Q: What surface does this minibinder cover? Its target is a DUF1476 domain-containing protein from a Caulobacter bacterium.

Target sequence: MTTFDDREHAFEAHFAFEEELEFKVRARRDRLVGLWAGGLMGLKDAELEAYVASLVHADLSTPGTEEVYQKVVADFGRHSVAIRPQEVRARIAELTVEARDHMGVDAGADQL

Starting binder, 63 residues: PLPYNEDGLTPDEQLFVALMRIRAMLRRVDPDDPRGRRAIREMWNRVERAFRELLEELERAAQ

Predicted starting complex, target first:
């Protein structure tokens, strides 16, 4: 049986869910970027996963995508990957949308 | 490949989310309110667990 207190808790959980959802989207974006960039650098298996984790960790220092972008550009330079910085920005934007789709399916199913 | 948890997150993603949550809490918590300090400590325990799990899974993937 639903009570008034249960509805208040559901409302608060919804706001907490929305904030946590944005953190999940950001984490998934960074993982997708790392997989894409690491793949272009020829990393596989454990080396690829370690790179992905390092990229996710780099994102903790500043708001936005700038630190992830800068790290990818620098890493591409060291691995002789011929992807222009503008293309890196465009790819990060695309993977951000994909990350939202990954997480938004679970969050948005009831809101149609 | 790293394993997914109940929320569909890999260990590296779990660690990131926990760290982002603790950072957000530190910006909002009244330092004079012991309930806020307890919540931060509980979230730190989650961060420590997630970090340990990530290291274990990376070591497993390297074998």
């Amino acid at each position: 049986m639903t009570t008034f207190d249960d509805r208040e808790h559901a409302f608060e959980a919804h706001f907490a869910f929305e904030e946590e959802l944005e953190f999940k989207v950001r984490a998934r974006r960074d993982r997708l970027v790392g997989l894409w960039a690491g793949g272009l650098m020829g990393l596989k298996d454990a080396e690829l996963e370690a790179y992905v984790a390092s990229l996710v960790h780099a994102d903790l220092s500043t708001p936005g995508t700038e630190e992830v972008y800068q790290k990818v550009v620098a890493d591409f330079g060291r691995h002789s990957v011929a992807i222009r910085p503008q293309e890196v920005r465009a790819r990060i934007a695309e993977l951000t949308v994909e990350a939202r789709d990954h997480m938004g399916v679970d969050a948005g199913a009831d809101q149609l | 490949p790293l394993p997914y948890n109940e929320d569909g997150l890999t260990p590296d993603e779990q660690l990131f989310v926990a760290l982002m949550r603790i950072r957000a809490m530190l910006r909002r918590v009244d330092p004079d309110d012991p309930r806020g300090r307890r919540a931060i400590r509980e979230m730190w325990n989650r961060v420590e667990r997630a970090f340990r799990e990530l290291l274990e899974e990376l070591e497993r993937a390297a074998q």

A: It covers a mostly helical face, where the target's F23, A27, V56 and L60 offer nonpolar surface amid charged residues such as E19, E20, R26, R28 and R31. The binder's first helix supplies most of the contacts, joined by its opening loop and second helix. All structures and outcomes here are model predictions, untested by experiment. Each mutant is built on the incumbent, the best binder so far, and compared with it.

Q: What does E13→Y + R23→Y do?

A: It is expected to reduce affinity sharply, and no reliable pose emerges. Binder E13 lies against target A27, R28 and R31, forming a salt bridge with R28, while binder R23 hydrogen-bonds to the backbone of target L60. Tyrosine cannot keep that salt bridge, though either mutation could be responsible.

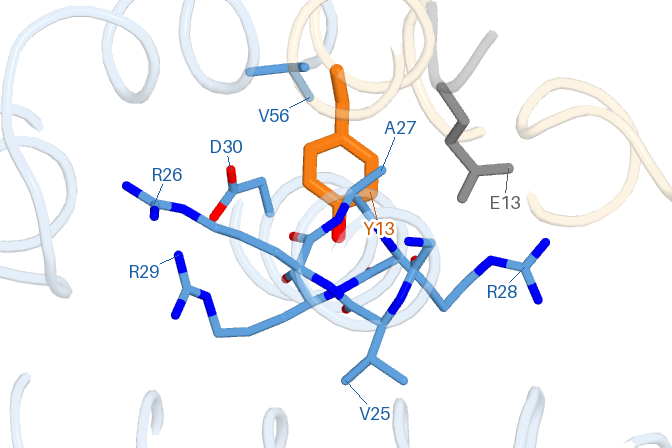
E13→Y overlaid on the earlier pose near target A27 and R28, with the old side chain gray, the new one orange and target residues blue. Dashes in these pictures mark polar contacts in a single prediction; the text follows the consensus of the predictions, so the two can differ.

Q: And E13→D + F16→R?

A: This mutant is predicted to bind far more weakly, with no dependable placement. Aspartate keeps the charge of binder E13 but shortens its reach. Binder F16 rests on target R26, A27, V56, D59 and L60, and arginine probably suits that partly nonpolar pocket poorly.

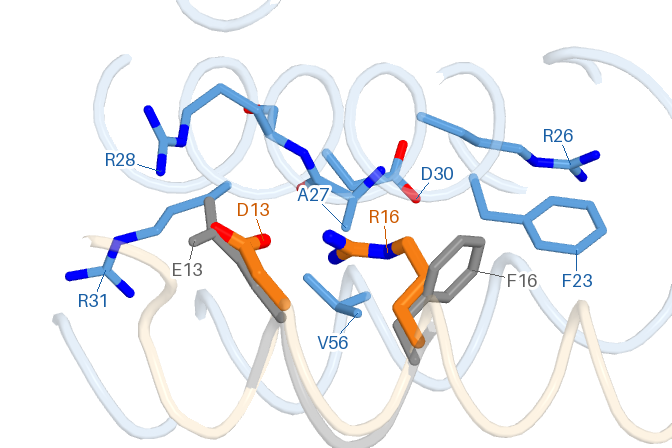
E13→D + F16→R overlaid on the earlier pose, among target F23, A27, R28 and V56.

Q: How does G8→Y + R28→K fare?

A: It underperforms badly in silico, leaving its position uncertain. The backbone of binder G8 hydrogen-bonds to target R28, and tyrosine may restrict that loop's shape. The binder's own R28 pairs with target E19; lysine keeps the charge but offers less reach and fewer hydrogen bonds.

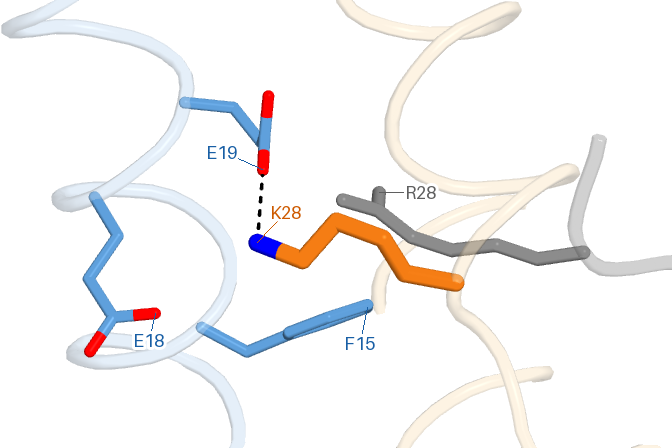
Binder R28→K beside target F15, E18 and E19.

Q: What about L19→P + R21→E?

A: The pair is computed to be highly unfavorable, with no trustworthy complex. Binder L19 touches target L60 from within a helix, which proline tends to disrupt. Binder R21 forms a salt bridge with target E20, so glutamate would replace attraction with repulsion.

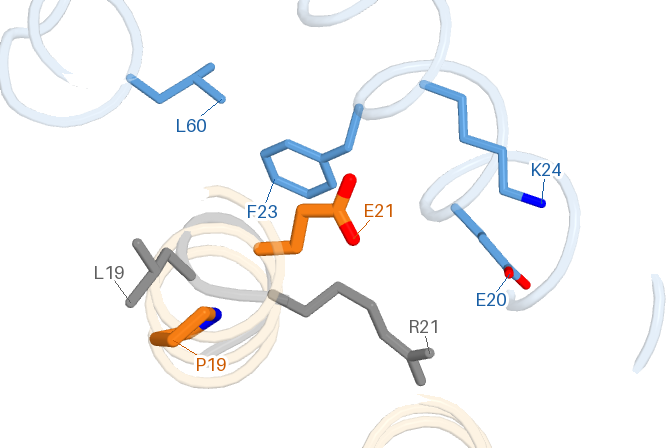
L19→P + R21→E with target E20, F23, K24 and L60.

Q: What happens with R21→M + E48→L?

A: This mutant is predicted to bind more tightly and becomes the incumbent. Binder M21 gives up the salt bridge but still lies against target E20 and F23, and now reaches F15, A16 and E19. Binder R46 picks up a salt bridge to target E20 and binder A24 meets target F23, while binder L54 and L58 lose contacts. Methionine's flexible, nonpolar chain plausibly fits this patch. Binder position 48 has no lasting target contact before or after, but leucine could contribute indirectly.

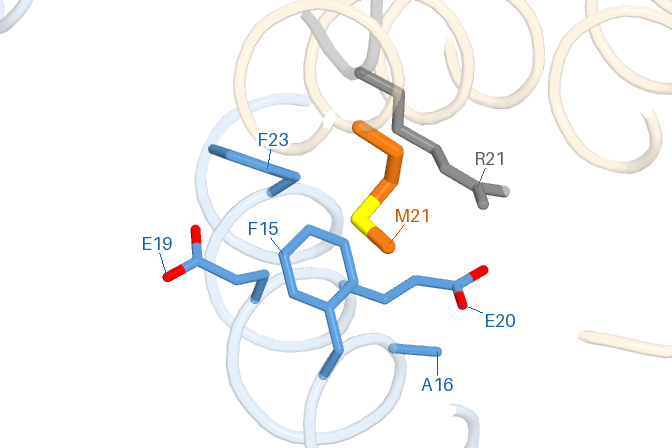
R21→M against target F15, A16, E19, E20 and F23.

Q: How does F16→R + L19→I compare?

A: It is expected to hurt greatly, and the binding mode is unresolved. Binder F16 again loses the ring that rests on target A27, V56 and L60. Isoleucine keeps binder position 19 nonpolar beside target L60, but is less favorable in helices. F16→R appears in two heavy losses, which casts suspicion on it without isolating it.

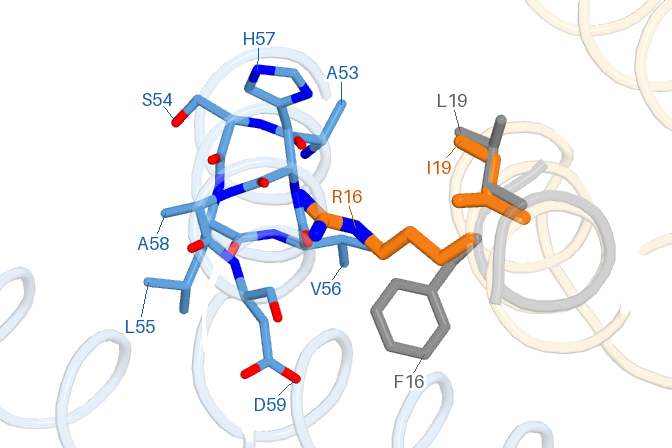
F16→R + L19→I overlaid on the earlier pose, near target V56, H57 and D59.

Q: And L2→E + L9→F?

A: Predicted binding is much weaker, without a credible pose. Binder L2 touches target E49, which a glutamate could repel. Binder L9 sits against target K24 and M103, where a rigid ring may not fit.

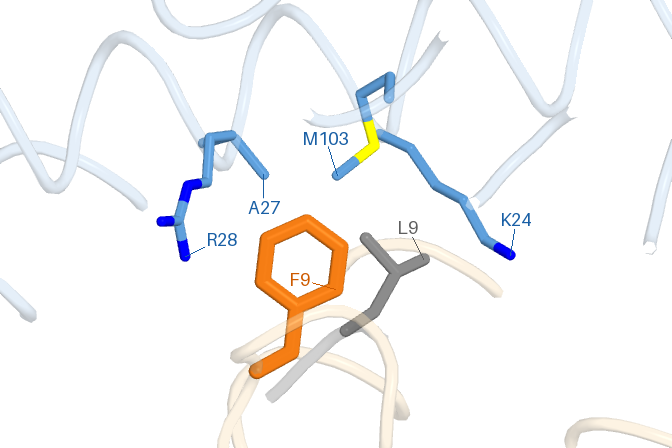
L9→F near target K24, A27, R28 and M103.

Q: What comes of L19→P + R28→K?

A: It underperforms by a wide margin in silico and cannot be placed reliably. Proline again threatens the helix beside target L60, while lysine alters binder R28, which now touches target F15 as well as pairing with E19. Both mutations have appeared in other heavy losses, so the blame remains unassigned.

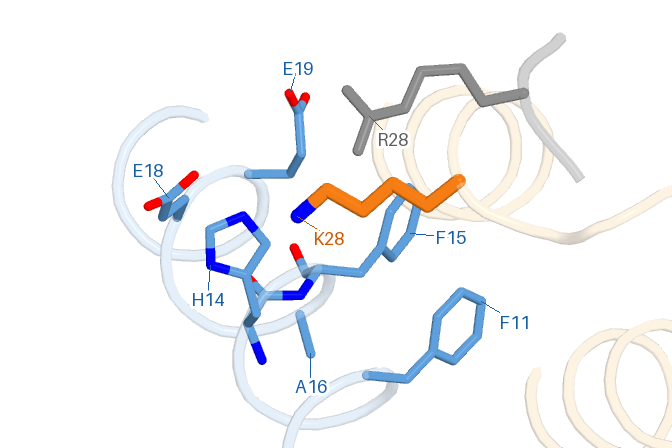
Binder R28→K overlaid on the earlier pose, near target F15 and E19.

Q: What is the prediction for P1→V + V17→A?

A: It is expected to reduce affinity greatly, and no convincing complex forms. Binder P1 only grazes target E49, whereas binder V17 nestles against target E20, F23 and K24. Lost packing from the smaller alanine seems the likelier cause.

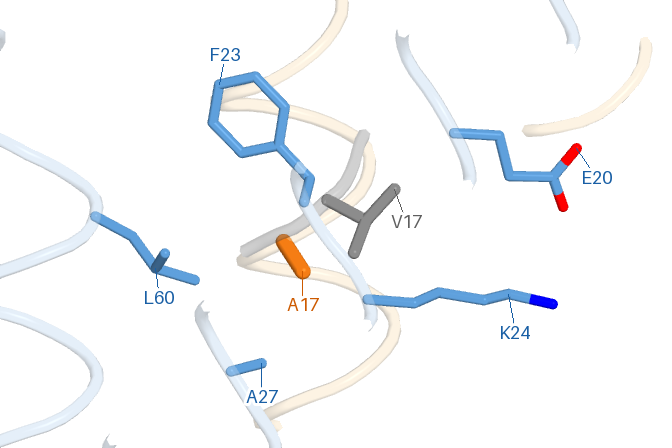
V17→A beside target E20, F23 and K24.

Q: And P1→A + E13→A?

A: This is computed to be strongly unfavorable, again with an uncertain pose. Binder P1 has little contact to lose, but alanine at binder position 13 removes the salt bridge to target R28 and much of the surface facing A27 and R31. Tyrosine, aspartate and alanine here all accompany large losses, suggesting that both glutamate's length and its charge matter, although none is tried alone.

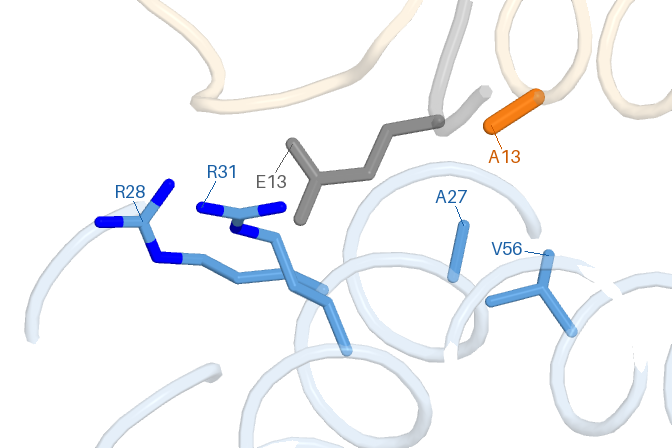
E13→A facing target A27, R28 and R31.

Q: Where does L2→E + R28→M land?

A: It is predicted to bind more weakly, though it keeps a defined pose. Binder E2 no longer holds against target E49. Binder M28 still touches target F15 but cannot form the salt bridge with E19, a plausible cost. Binder D12 also trades its salt bridge with target R31 for a hydrogen bond to H57. Since L2→E permits a pose here, L9→F may have contributed to the larger loss in that earlier pair.

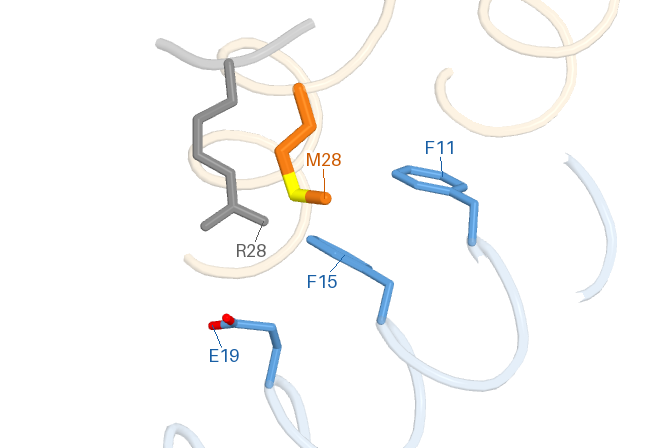
Binder R28→M near target F11, F15 and E19.

Q: What does D7→L + R38→G do?

A: It is expected to hurt severely, with no reliable arrangement of the two proteins. Binder D7 only brushes target K24, while binder R38 forms a salt bridge with target E8, outside the main patch. Glycine removes that pairing and may loosen the second helix.

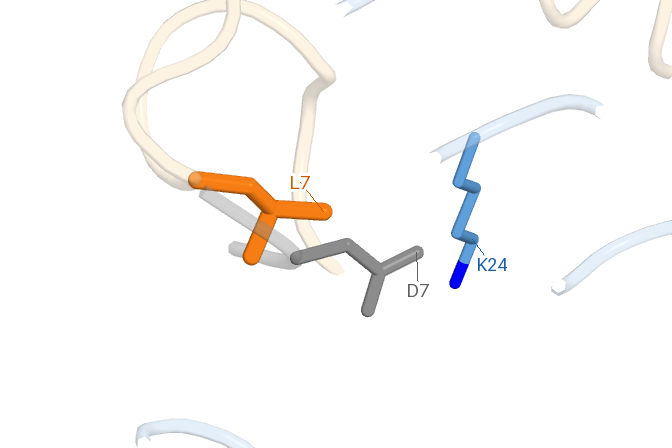
D7→L overlaid on the earlier pose, beside target K24.

Q: How about I40→L + E59→R?

A: This mutant outperforms the incumbent by a wide margin in silico and replaces it. Binder position 40 has no persistent target contact either way, and position 59 goes from none to a glancing touch on target A50. Binder F51 gains target V56, and binder M20 shifts from target L60 to R26. Binder V17 and M25 lose contacts with target E20 and F15 respectively, and binder R23 approaches the like-charged target R26. These contacts do not readily explain so large a gain. Leucine may steady the helix, or arginine may suit nearby target E47 and E49.

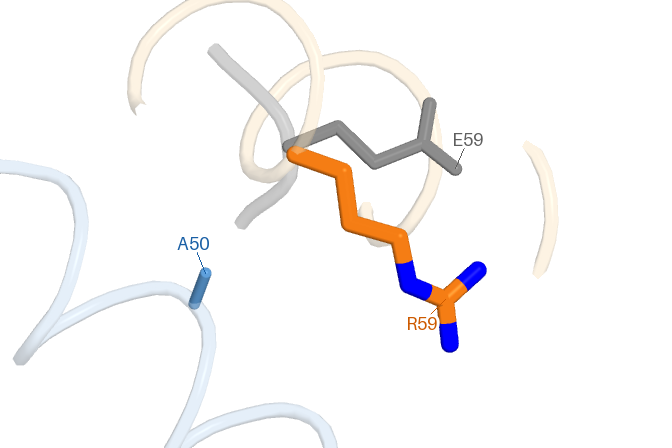
E59→R near target A50, with the old binder overlaid on the new pose.

Q: And W44→Y + L54→F?

A: Predicted affinity is about unchanged, so the incumbent stays. Neither residue at binder position 44 stays in contact with the target, and binder F54 merely skims target A53, which L54 no longer reaches. Binder M20 moves back from target R26 to L60, and binder L58 leaves target E49. Both mutated sites seem peripheral enough to accept these replacements.

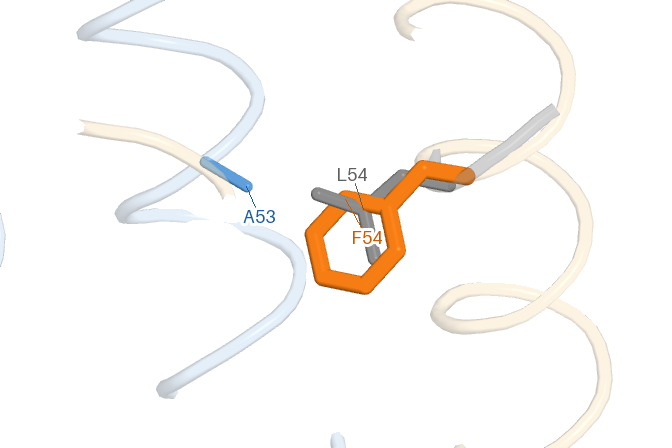
L54→F beside target A53.

Q: What follows from R52→D + E57→A?

A: It is predicted to bind far more weakly. Binder R52 just reaches target H57, and aspartate loses that touch; binder position 57 has no stable contact before or after. Binder F51 loses target V56 and binder M20 returns to target L60, while binder V17 and M21 gain target E20 and E19 respectively. The slight direct contacts hardly account for the drop. Altered charges may unsettle the second helix.

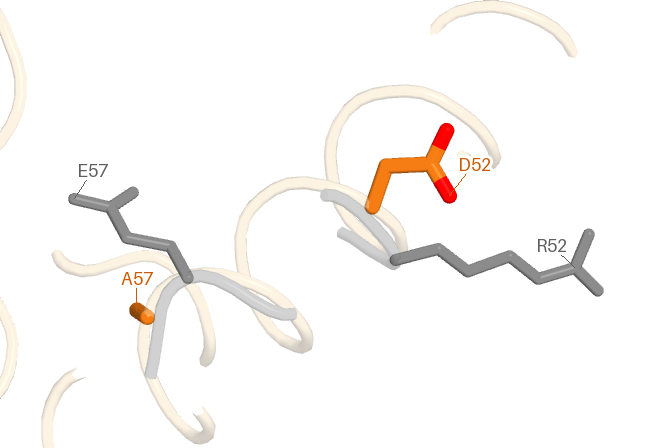
R52→D + E57→A with the old binder overlaid on the new pose and no target residue close enough to be drawn.

Q: How does D12→F + L58→V turn out?

A: It is computed to be roughly neutral and is not carried forward. Binder F12 still touches target A53 but forfeits the salt bridge with R31, and binder V58 keeps leucine's contacts with target E49 and A50. Binder R52 gains a hydrogen bond to target H57, binder L55 exchanges target H57 for A50, and binder F51 leaves target L60. The lost salt bridge appears dispensable, or else offset by these shifts.

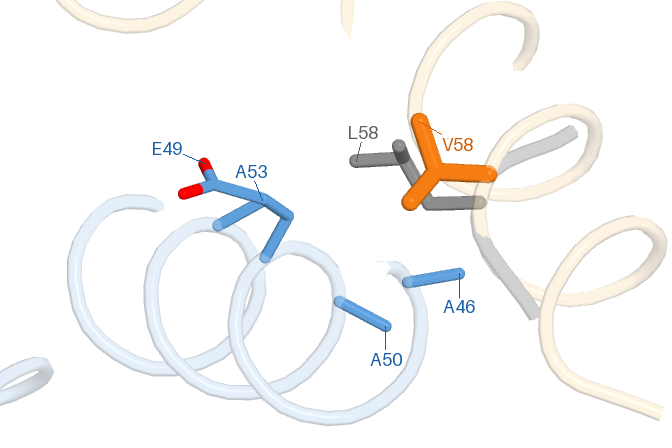
L58→V near target E49, A50 and A53.

Q: What about L19→Y + M20→W?

A: The pair is expected to reduce affinity drastically, and the pose becomes unreliable. Binder L19 meets target L60, and binder M20 meets target F23 and R26. Two bulky rings probably crowd this close-fitting region, though their separate effects are unknown.

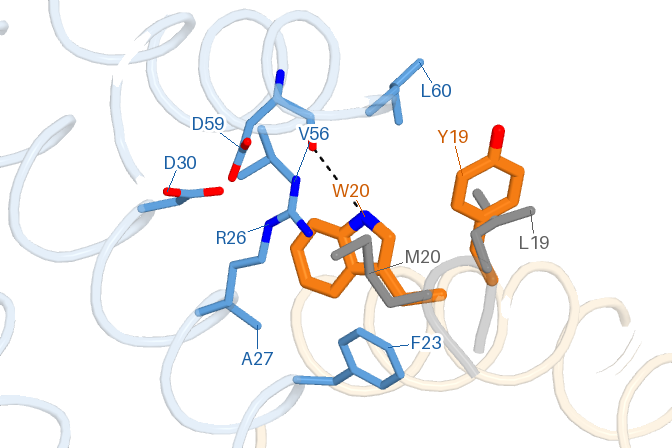
L19→Y + M20→W among target F23, R26, V56 and L60.

Q: And A24→S + A61→S?

A: It performs about as well in silico, leaving the incumbent in place. Binder S24 exchanges alanine's contact with target F23 for a hydrogen bond to E19, perhaps an even trade. Binder position 61 grazes target A46 either way, and binder M20 loses touch with target R26.

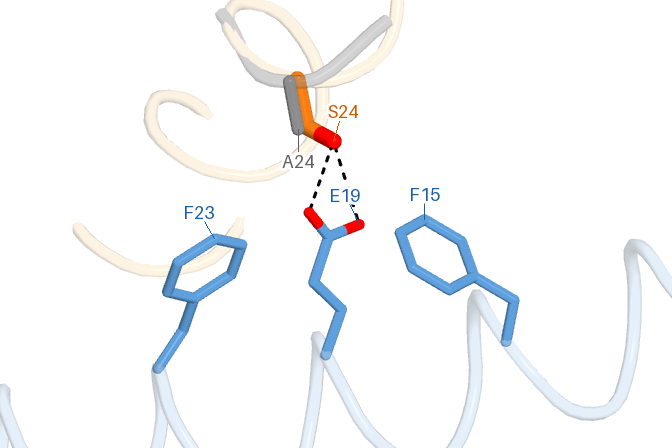
A24→S near target F15, E19 and F23.

Q: Which design comes out best overall?

A: The one carrying R21→M + E48→L and I40→L + E59→R. It is predicted to bind far more tightly than the starting binder, with a confidently modelled interface.

Final sequence: PLPYNEDGLTPDEQLFVALMMIRAMLRRVDPDDPRGRRALREMWNRVLRAFRELLEELRRAAQ

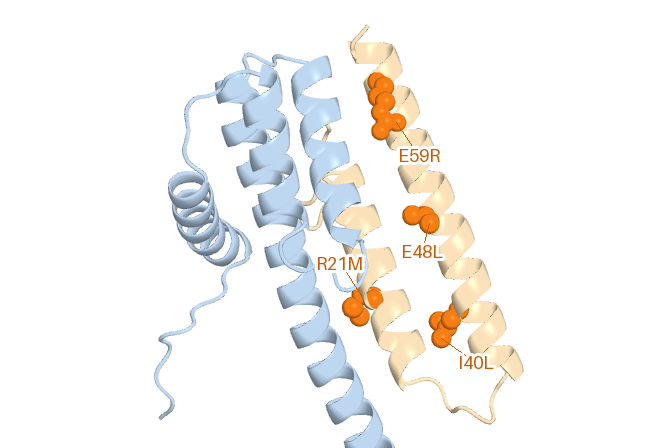
The whole final complex, with the target pale blue, the binder pale orange and side chains that differ from the start as orange spheres.

Q: What does this target want from a binder?

A: The predictions favor a nonpolar face on the first helix: aromatic F16 against target A27, V56 and L60, L19 against target L60, and V17, M20 and M21 around target F23. Nearby they favor a full-length acidic side chain at binder position 13 for target R28, and arginine at binder position 28 for target E19. Binder G8 and L9 hold the loop against the target, while binder F51, L55 and L58 cover the stretch from target E49 to L60.

They also favor keeping L40, L48 and R59 in the binder, along with R38, R52 and E57, although direct contacts explain little of this. Binder positions 12, 24, 44, 54, 58 and 61 appear tolerant of the replacements tried. The changes to avoid are proline or glycine within the helices, a charge at binder position 16, a smaller residue at 17, and bulkier rings at 9, 19 and 20. Because every mutant changes two residues, these preferences for individual positions remain inferences.